Designing a nanobody against spore protease YyaC

The nanobody covers a patch of YyaC, a spore protease from Syntrophomonadaceae, formed mainly by the N-terminal strand, the loop and helix that follow it, and a helix near the C-terminus. The structures and binding outcomes described here all come from prediction, and none is measured.

Target sequence: MIIVEKHYRQAEAKDALIEALHSNLNLLEREPLFLCIGTDRNILDCFGPLAGTMIREQSPELLVFGSLEHPLHGKNLRQKLKMIKNDHSSGIEIAIDASVGREEELGIIKFRHGPLFPGKALGKRLPAVGEFSIIAMVGIKPEVRNWNSLGQGSITAVYHMARLLADAIVEWNEYRVSSSS

Starting nanobody: EVQLVESGGGLVQPGGSLRLSCAASGFSLKDILFIGWVRRAPGKGEELVARIFTFKGRTSYADSVKGRFTISADISKNTAYLQMNSLRVEDTAVYYCARVRFDPDSYGYRFDYWGQGTLVTVSS

Predicted structure:
Amino acid sequence: MIIVEKHYRQAEAKDALIEALHSNLNLLEREPLFLCIGTDRNILDCFGPLAGTMIREQSPELLVFGSLEHPLHGKNLRQKLKMIKNDHSSGIEIAIDASVGREEELGIIKFRHGPLFPGKALGKRLPAVGEFSIIAMVGIKPEVRNWNSLGQGSITAVYHMARLLADAIVEWNEYRVSSSS
Amino acid sequence: EVQLVESGGGLVQPGGSLRLSCAASGFSLKDILFIGWVRRAPGKGEELVARIFTFKGRTSYADSVKGRFTISADISKNTAYLQMNSLRVEDTAVYYCARVRFDPDSYGYRFDYWGQGTLVTVSS
């Protein structure tokens, strides 16, 4: 179920994400766990690690798993999820990943209830991740006979979407911890 | 019982100034994230004129009022303000203070109105 979706160029996008995080996560009284899925190997898969790196640099106290230096990817995901659940059994999991879709969805960041299924676009069978999910639409799903719309992403768009999401999470967390007194 | 009480409206000449106040009771302004001023002119819909992120002080303005209006919040007085300068006839409206929320799947807003508004009339 979609909680909010905004294009990263909308003037209100960051504030809308902050409000959505506040409304859906602050009331749960559980420690947020951000699970940023992807690799540093290509534009379509680096959104999660890039966002995770940006969050960790600005808010080292947040529990963030997945970064450019230490990615959370298909080869280590199952093992890492076991360790995270064991160490943080009461935490609320927010999965972060990229996806591809229709041309009109390009650049939209979606915040949703429910897990995401990493590696689906690559035909992999990986465990579901998160109680909530944040999905960045970084590319266009290729049509069978239209190679011009093959799902290549824009590094500029990926960077701006990751920065927008990371800034929203950081500011939301600053508010969350300041209002707990 | 949550309330937002608007005041400071009145009759003013073009080019004049007014300062609107929005006093909150039953809650603290720092707890609602976004508060804003919405106006309704006769025969027109709602227009979000200004909003403020109460935690960081970041503001946003409608293009129609940029450079003329300033929103602020004083958390210690639990009050938000709209300073309106260089007023024009087209600024004539009832002004409401509201909690601002964002529509999930559009570019629109949702407003929680807890007051009756204050009338601003700009005429010669």
């Amino acid at each position: 179920m979609i909680i909010v979706e905004k294009h990263y160029r909308q003037a209100e996008a960051k504030d809308a994400l902050i409000e959505a995080l506040h409304s859906n996560l602050n009331l749960l009284e559980r420690e947020p766990l951000f699970l940023c899925i992807g690799t540093d190997r290509n534009i379509l898969d680096c959104f999660g690690p890039l966002a995770g790196t940006m969050i960790r640099e600005q808010s080292p106290e947040l529990l963030v798993f997945g970064s450019l230096e230490h990615p959370l990817h298909g080869k280590n995901l199952r093992q890492k999820l076991k360790m995270i659940k064991n160490d943080h059994s009461s935490g609320i999991e927010i999965a972060i990943d990229a996806s591809v879709g229709r041309e009109e969805e390009l650049g939209i960041i979606k915040f949703r209830h429910g897990p995401l299924f990493p590696g689906k676009a690559l035909g992999k069978r990986l465990p579901a991740v998160g109680e909530f999910s944040i999905i960045a639409m970084v590319g266009i799903k290729p049509e069978v006979r239209n190679w011009n719309s093959l799902g290549q992403g824009s590094i500029t768009a990926v960077y701006h979407m990751a920065r927008l999401l990371a800034d929203a999470i950081v500011e939301w967390n600053e508010y969350r911890v300041s209002s707990s007194s | 019982e949550v309330q937002l009480v608007e005041s400071g409206g009145g009759l003013v000449q073009p080019g004049g100034s007014l300062r609107l106040s929005c006093a909150a009771s039953g809650f603290s302004l720092k707890d609602i994230l976004f508060i804003g001023w919405v106006r309704r002119a006769p025969g027109k819909g709602e227009e979000l004129v200004a909003r403020i992120f109460t935690f960081k002080g970041r503001t946003s303005y409608a293009d129609s009022v940029k450079g003329r209006f300033t929103i602020s919040a004083d958390i210690s007085k639990n009050t938000a303000y709209l300073q309106m300068n260089s007023l024009r006839v087209e600024d004539t409206a009832v002004y409401y203070c509201a909690r601002v929320r964002f529509d999930p799947d559009s570019y629109g807003y949702r407003f929680d109105y807890w007051g009756q508004g204050t009338l601003v009339t700009v005429s010669s």

Residues are numbered sequentially along each chain, not by an antibody scheme. Each round is compared with the parent sequence, the best design up to that point.

1. Does phenylalanine in place of Ser106, a CDR3 residue with a backbone hydrogen bond to target Lys6, damage binding? Result: It does; predicted binding suffers badly, and the starting design stays. The variant cannot be placed reliably on the target. The loop in this form may struggle to accommodate a large ring.

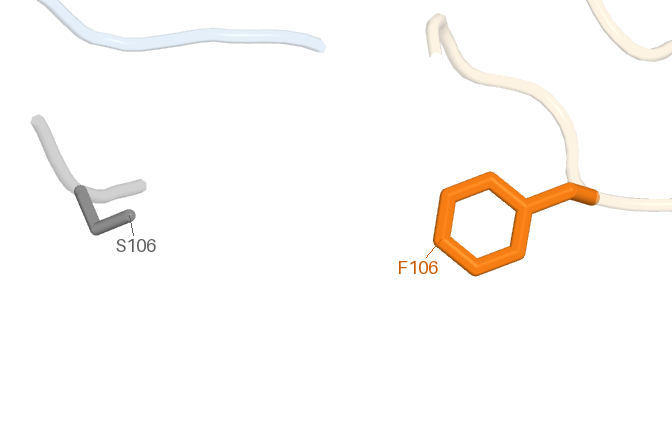
Phenylalanine (orange) in place of Ser106 (gray), with the variant laid onto the earlier pose and no target residue (blue in the close-ups) near enough to draw. Here and below, any dashes link polar atoms that lie close in one sampled model; the text follows the consensus of the predictions, so the two can differ.

2. Arg51 in CDR2 forms a salt bridge with target Asp15. How does lysine in its place alter recognition? Result: Predicted recognition improves, and the swap is kept. Lys51 pairs with both Glu12 and Asp15 of the target, which probably explains the gain. Binder Ser60 and Ile32 gain hydrogen bonds to target Glu12 and Tyr175 respectively, while binder Pro104 and Ser106 lose theirs to the N-terminal strand.

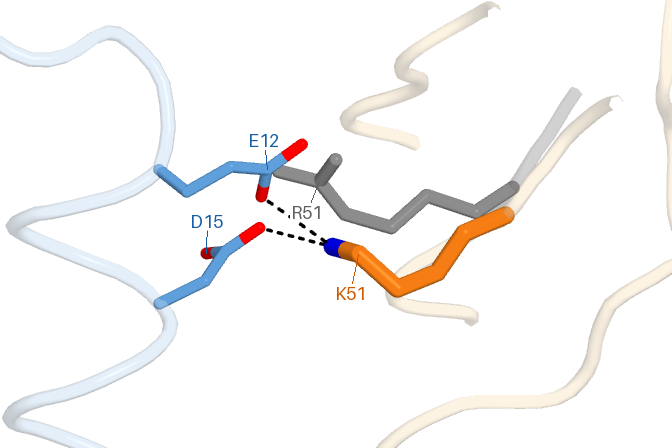
Lysine in place of Arg51, with target Glu12 and Asp15.

3. Phe55 in CDR2 rests against target Glu174, Tyr175 and Ser178. Does lysine in its place strengthen or weaken the complex? Result: It greatly weakens the modelled complex, so Phe55 stays. No dependable binding arrangement emerges. A flexible, charged chain probably cannot cover the C-terminal helix as the flat ring does, even with acids nearby.

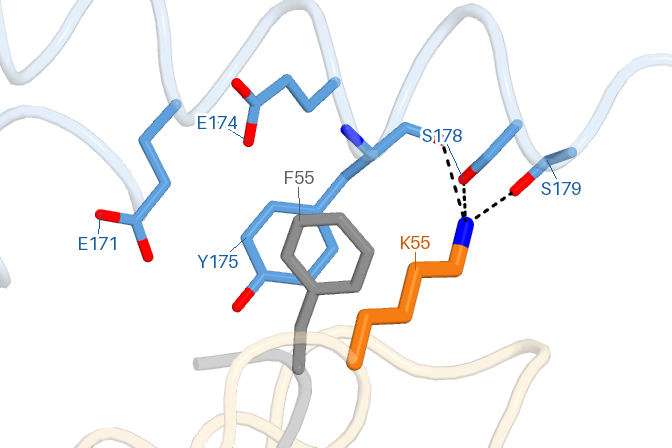
Lysine in place of Phe55, with target Glu171, Glu174, Tyr175, Ser178 and Ser179.

4. How would you rate glycine in place of Asp103 together with phenylalanine in place of Ser106, two CDR3 residues now without steady target contacts? Result: Highly beneficial, by prediction, and both swaps carry forward. Phe106 lies against target Glu5, Lys6, His7, Gln10 and Ile108, with backbone hydrogen bonds to Lys6 and Gln10, while Gly103 only grazes target Ile3 and Val4. Elsewhere in the binder, Leu33 and Arg101 gain packing, Ile32 loses its hydrogen bond, and Lys56 leaves target Glu171. Glycine may let the loop bend to seat the ring, but Lys51 is also new since round 1, so neither swap earns the credit alone.

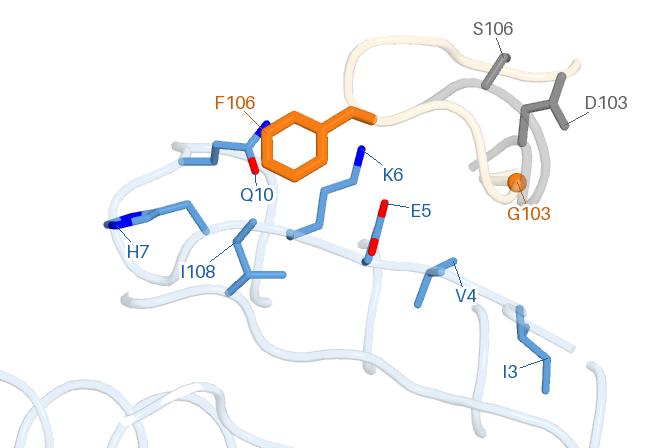
Glycine in place of Asp103 and phenylalanine in place of Ser106, with the old binder laid onto the new pose beside target Ile3 to His7, Gln10 and Ile108.

5. Binder Phe55 now lies against target Glu174 and Tyr175. Can I order arginine in its place without worrying about losing binding? Result: No, predicted binding drops steeply, and the swap is discarded. As with lysine, the binder's position becomes uncertain, suggesting that positive charge is a poor substitute for aromatic packing here.

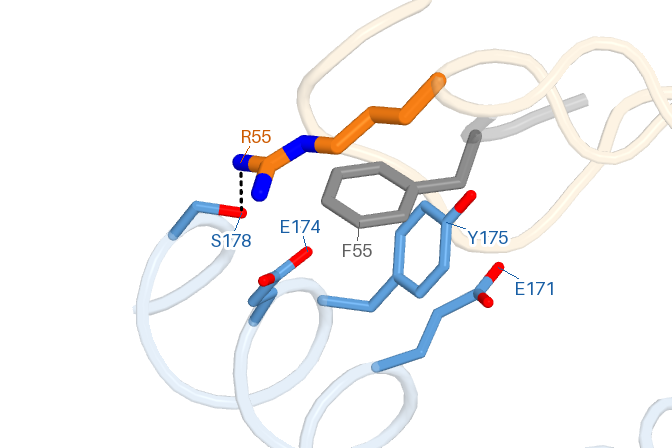
Arginine in place of Phe55, with target Glu171, Glu174, Tyr175 and Ser178.

6. Is isoleucine in place of Thr54, a CDR2 residue with no lasting target contact, an upgrade? Result: Yes, a predicted upgrade, and it joins the parent sequence. Ile54 makes no steady contact either, but binder Lys56 regains its packing against target Glu171. The benefit may be indirect, through the shape of the loop.

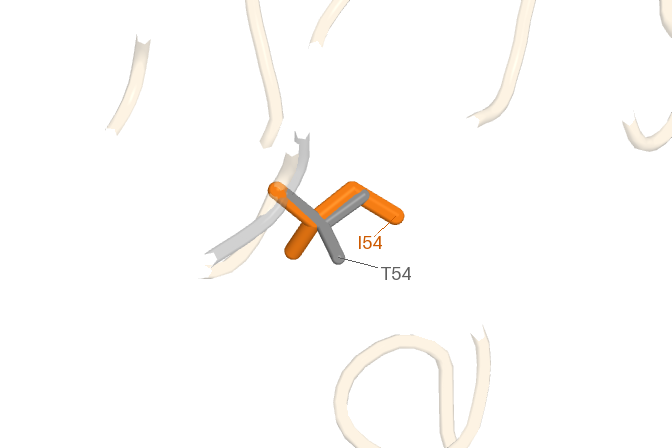
Isoleucine in place of Thr54, with no target residue near enough to draw.

7. Arg58 in CDR2 forms salt bridges with target Asp15 and Glu171, close to the like charge of target Lys14. Does isoleucine in its place damage binding? Result: It does; computed binding suffers severely, so Arg58 stays. The variant has no convincing fit to the target. Linking acids on both helices apparently outweighs any repulsion from the lysine.

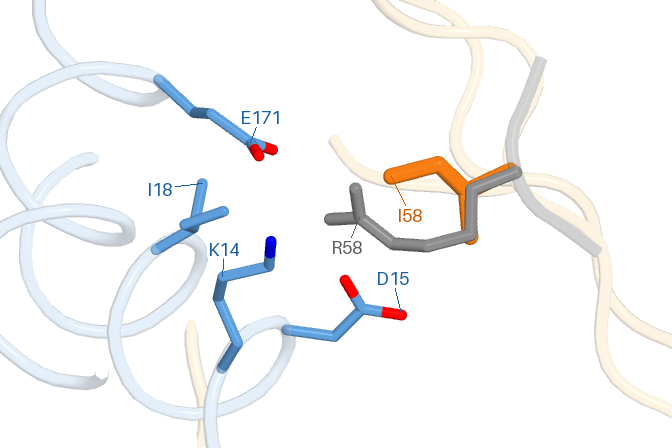
Isoleucine in place of Arg58, laid onto the earlier pose, with target Lys14, Asp15, Ile18 and Glu171.

8. Arg101 in CDR3 leans on target Glu19. How does histidine in its place alter recognition? Result: Predicted recognition worsens, and Arg101 is retained. His101 hydrogen-bonds to the same glutamate, but binder Leu33 leaves target Ile18, and binder Asp105 and Phe106 lose backbone bonds to target Lys6 and Gln10 respectively. The new bond seems not to repay those losses.

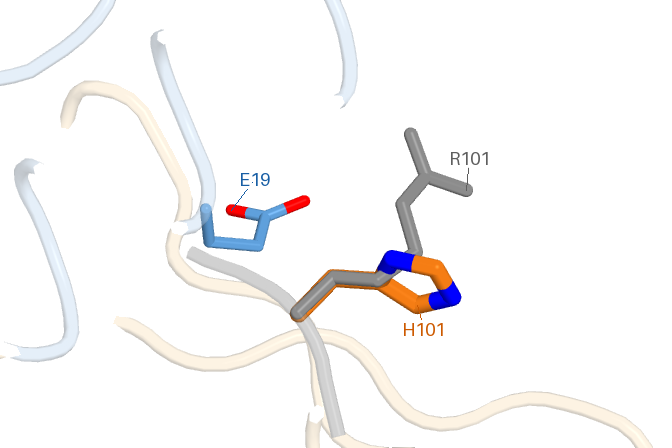
Histidine in place of Arg101, with target Glu19.

9. Binder Lys51 pairs with target Glu12 and Asp15. Does arginine in its place strengthen or weaken the current complex? Result: It weakens the predicted complex, so lysine stays. Arg51 pairs only with Asp15, binder Ser60 and Tyr109 lose hydrogen bonds to target Glu12, and binder Asp105 loses its backbone bond. As in round 2, the smaller charged group appears to suit the network around Glu12.

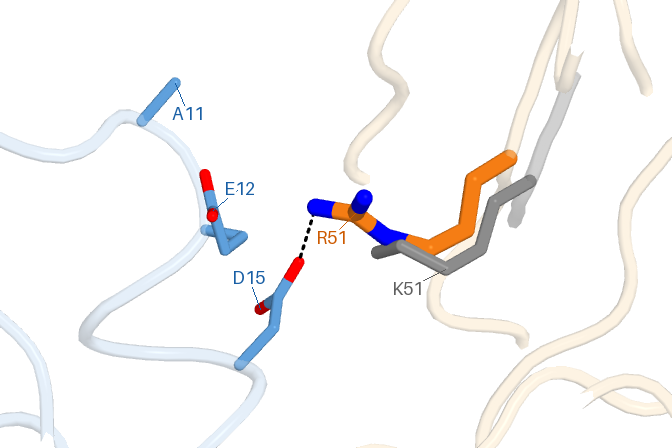
Arginine in place of Lys51, with target Ala11, Glu12 and Asp15.

10. In CDR3, Arg101 rests on target Glu19 and Gly103 brushes target Ile3 and Val4. How would you rate asparagine in place of Arg101 together with tyrosine in place of Gly103? Result: Very harmful, by prediction, and neither is kept. Asn101 hardly reaches Glu19, and Tyr103 makes a backbone hydrogen bond to target Lys6. The binder shifts, separating its Phe34 from target Glu19 and its Lys51 and Ser60 from target Glu12. Either swap, or both, could be responsible.

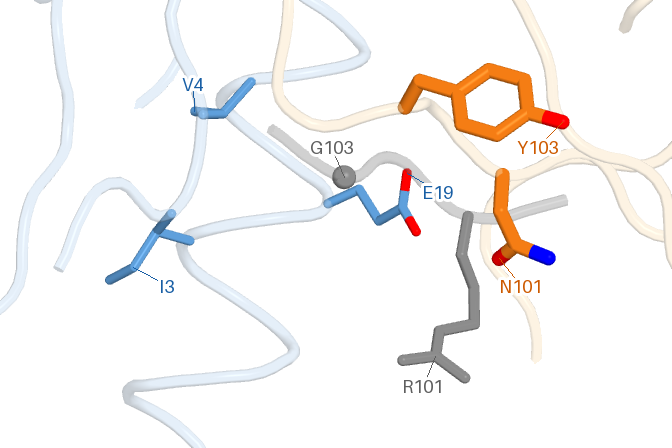
Asparagine in place of Arg101 and tyrosine in place of Gly103, with target Ile3, Val4 and Glu19.

11. Tyr109 in CDR3 lies against target Glu12 and hydrogen-bonds to it. Can I order tryptophan in its place without risking binding? Result: No, binding is expected to fall sharply, so tyrosine stays. Trp109 keeps the packing but not the hydrogen bond, and backbone bonds from binder Asp105 to target Lys6 and binder Phe106 to target Gln10 disappear. The tyrosine hydroxyl probably reaches the acid in a way the bulkier indole cannot.

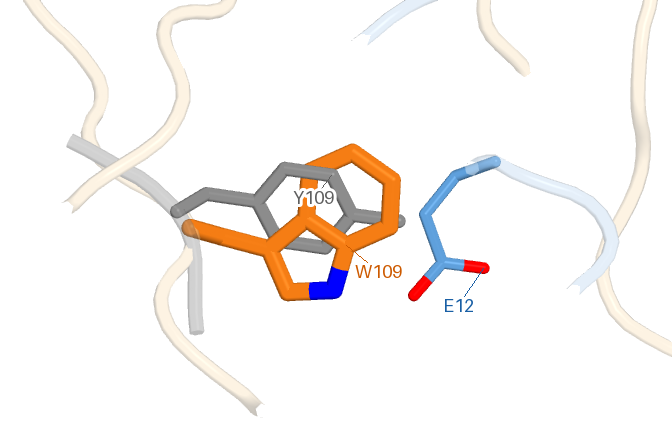
Tryptophan in place of Tyr109, with target Glu12.

12. Is asparagine in place of binder Lys51, the salt-bridge partner of target Glu12 and Asp15, an upgrade? Result: No, a predicted downgrade, and the parent sequence stands. Asn51 only skims Asp15, and binder Leu33, Ser60 and Asp105 lose contacts too. Taken with the arginine result, this suggests that both the charge and the shape of lysine matter.

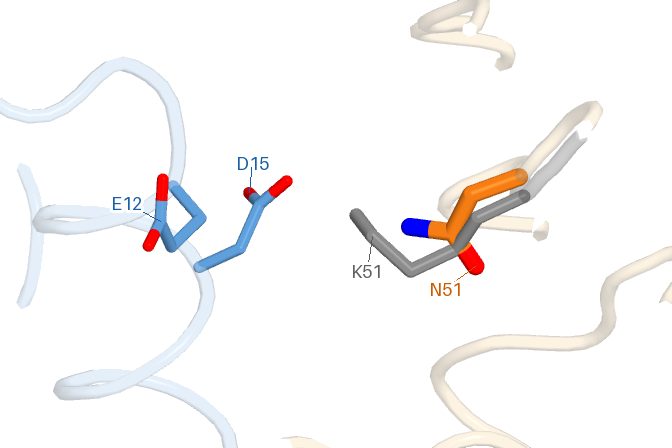
Asparagine in place of Lys51, with target Glu12 and Asp15.

13. Phe34 in CDR1 sits against target Asp15 and Glu19. Does tyrosine in its place damage binding? Result: It does; modelled binding suffers heavily, and Phe34 remains. Tyr34 keeps the packing and adds hydrogen bonding to Asp15, including its backbone. However, binder Ser60, Asp105 and Phe106 lose bonds to target Glu12, Lys6 and Gln10 respectively. Making room for the hydroxyl may disturb the wider fit.

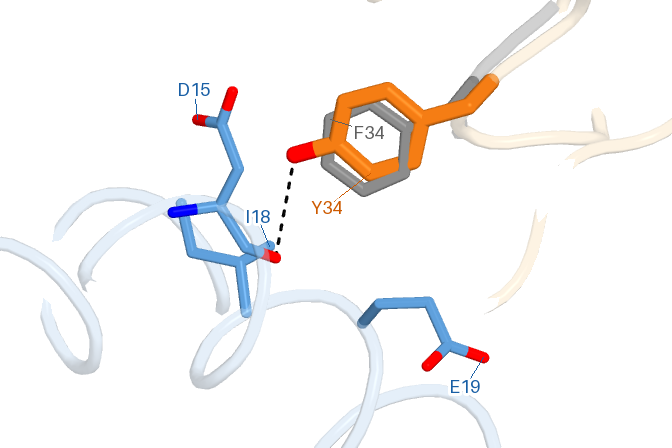
Tyrosine in place of Phe34, with target Asp15, Ile18 and Glu19.

14. Asp105 in CDR3 makes a backbone hydrogen bond to target Lys6. How does threonine in its place alter recognition? Result: Predicted recognition worsens greatly, so Asp105 stays. Thr105 merely brushes target Glu5 and Lys6, while binder Leu33 and Tyr109 lose packing against target Ile18 and Glu12 respectively. A side chain that branches near the backbone may favor a different loop shape.

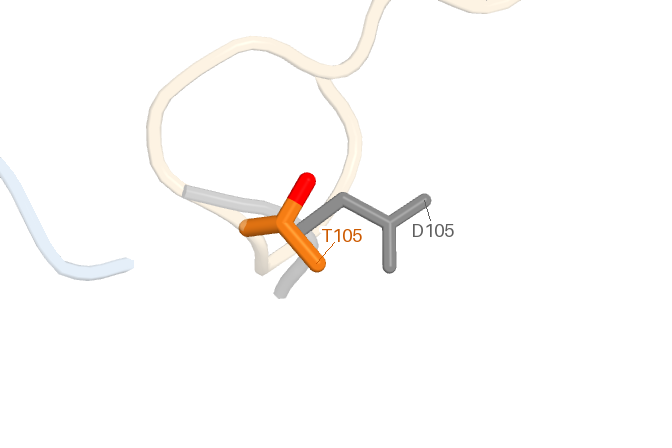
Threonine in place of Asp105, with no target residue near enough to draw.

15. Lys56 in CDR2 lies along target Glu171 and forms a salt bridge with target Glu174. Does histidine in its place strengthen or weaken the complex? Result: It weakens the computed complex by a wide margin, and lysine is retained. His56 keeps the packing but trades the salt bridge for a hydrogen bond. Being mostly neutral, histidine is probably a poorer partner for these acids.

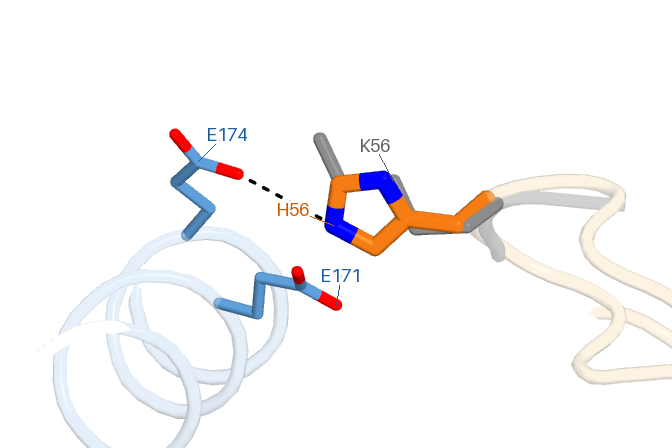
Histidine in place of Lys56, with target Glu171 and Glu174.

16. Phe102 in CDR3 covers target Glu12, Asp15, Ala16 and Glu19, with a backbone hydrogen bond to Glu19. How would you rate leucine in its place? Result: Very harmful to predicted binding, so Phe102 stays. Leu102 keeps the bond but packs against only Asp15 and Ala16. Binder Phe106 also loses packing with target His7 and its bond to Gln10, and binder Leu33 leaves target Ile18. Leucine seems too small to replace the ring.

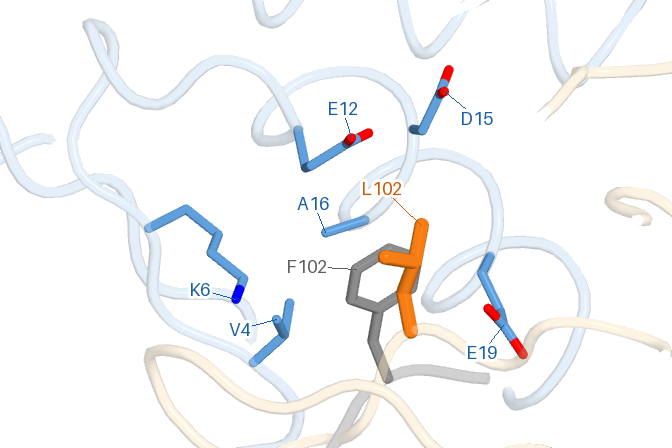
Leucine in place of Phe102, with target Val4, Lys6, Glu12, Asp15, Ala16 and Glu19.

The best design overall is the one from round 6, with lysine in place of Arg51, isoleucine in place of Thr54, glycine in place of Asp103 and phenylalanine in place of Ser106. Its interface is modelled with confidence, and it is predicted to bind far better than the starting nanobody.

Final sequence: EVQLVESGGGLVQPGGSLRLSCAASGFSLKDILFIGWVRRAPGKGEELVAKIFIFKGRTSYADSVKGRFTISADISKNTAYLQMNSLRVEDTAVYYCARVRFGPDFYGYRFDYWGQGTLVTVSS

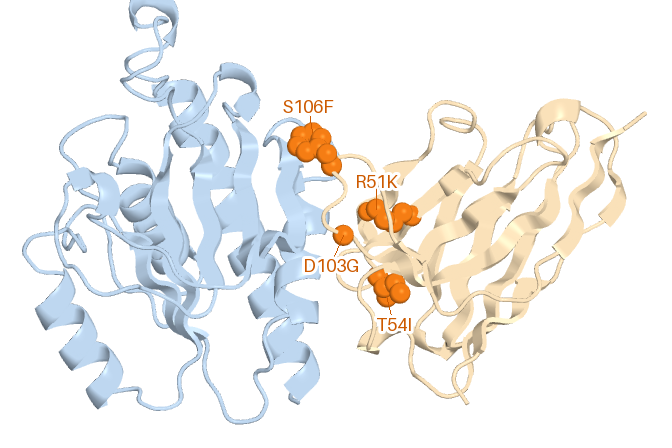
The whole final complex, with the target pale blue, the binder pale orange and the side chains that differ from the start as orange spheres.

The predictions favor a binder that meets this target's acids with well-placed positive charges: lysine at 51 for target Glu12 and Asp15, lysine at 56 for target Glu174, and arginine at 58 for target Asp15 and Glu171. Binder Ser60 and Tyr109 add hydrogen bonds to Glu12. Acidic as the surface is, it also calls for aromatic rings, with binder Phe34 and Phe102 on the N-terminal helix and Phe55 on the C-terminal one.

Along the target's N-terminal strand, the favored CDR3 keeps Asp105 and carries Gly103 and Phe106 as a pair, while Ile54 seems to help CDR2 indirectly. The predictions argue against putting positive charge at binder position 55, removing it from 51, 56, 58 or 101, or shrinking the ring at 102. They also warn against trusting similar residues, such as arginine at 51, tyrosine at 34 or tryptophan at 109, each of which costs hydrogen bonds elsewhere in the modelled interface.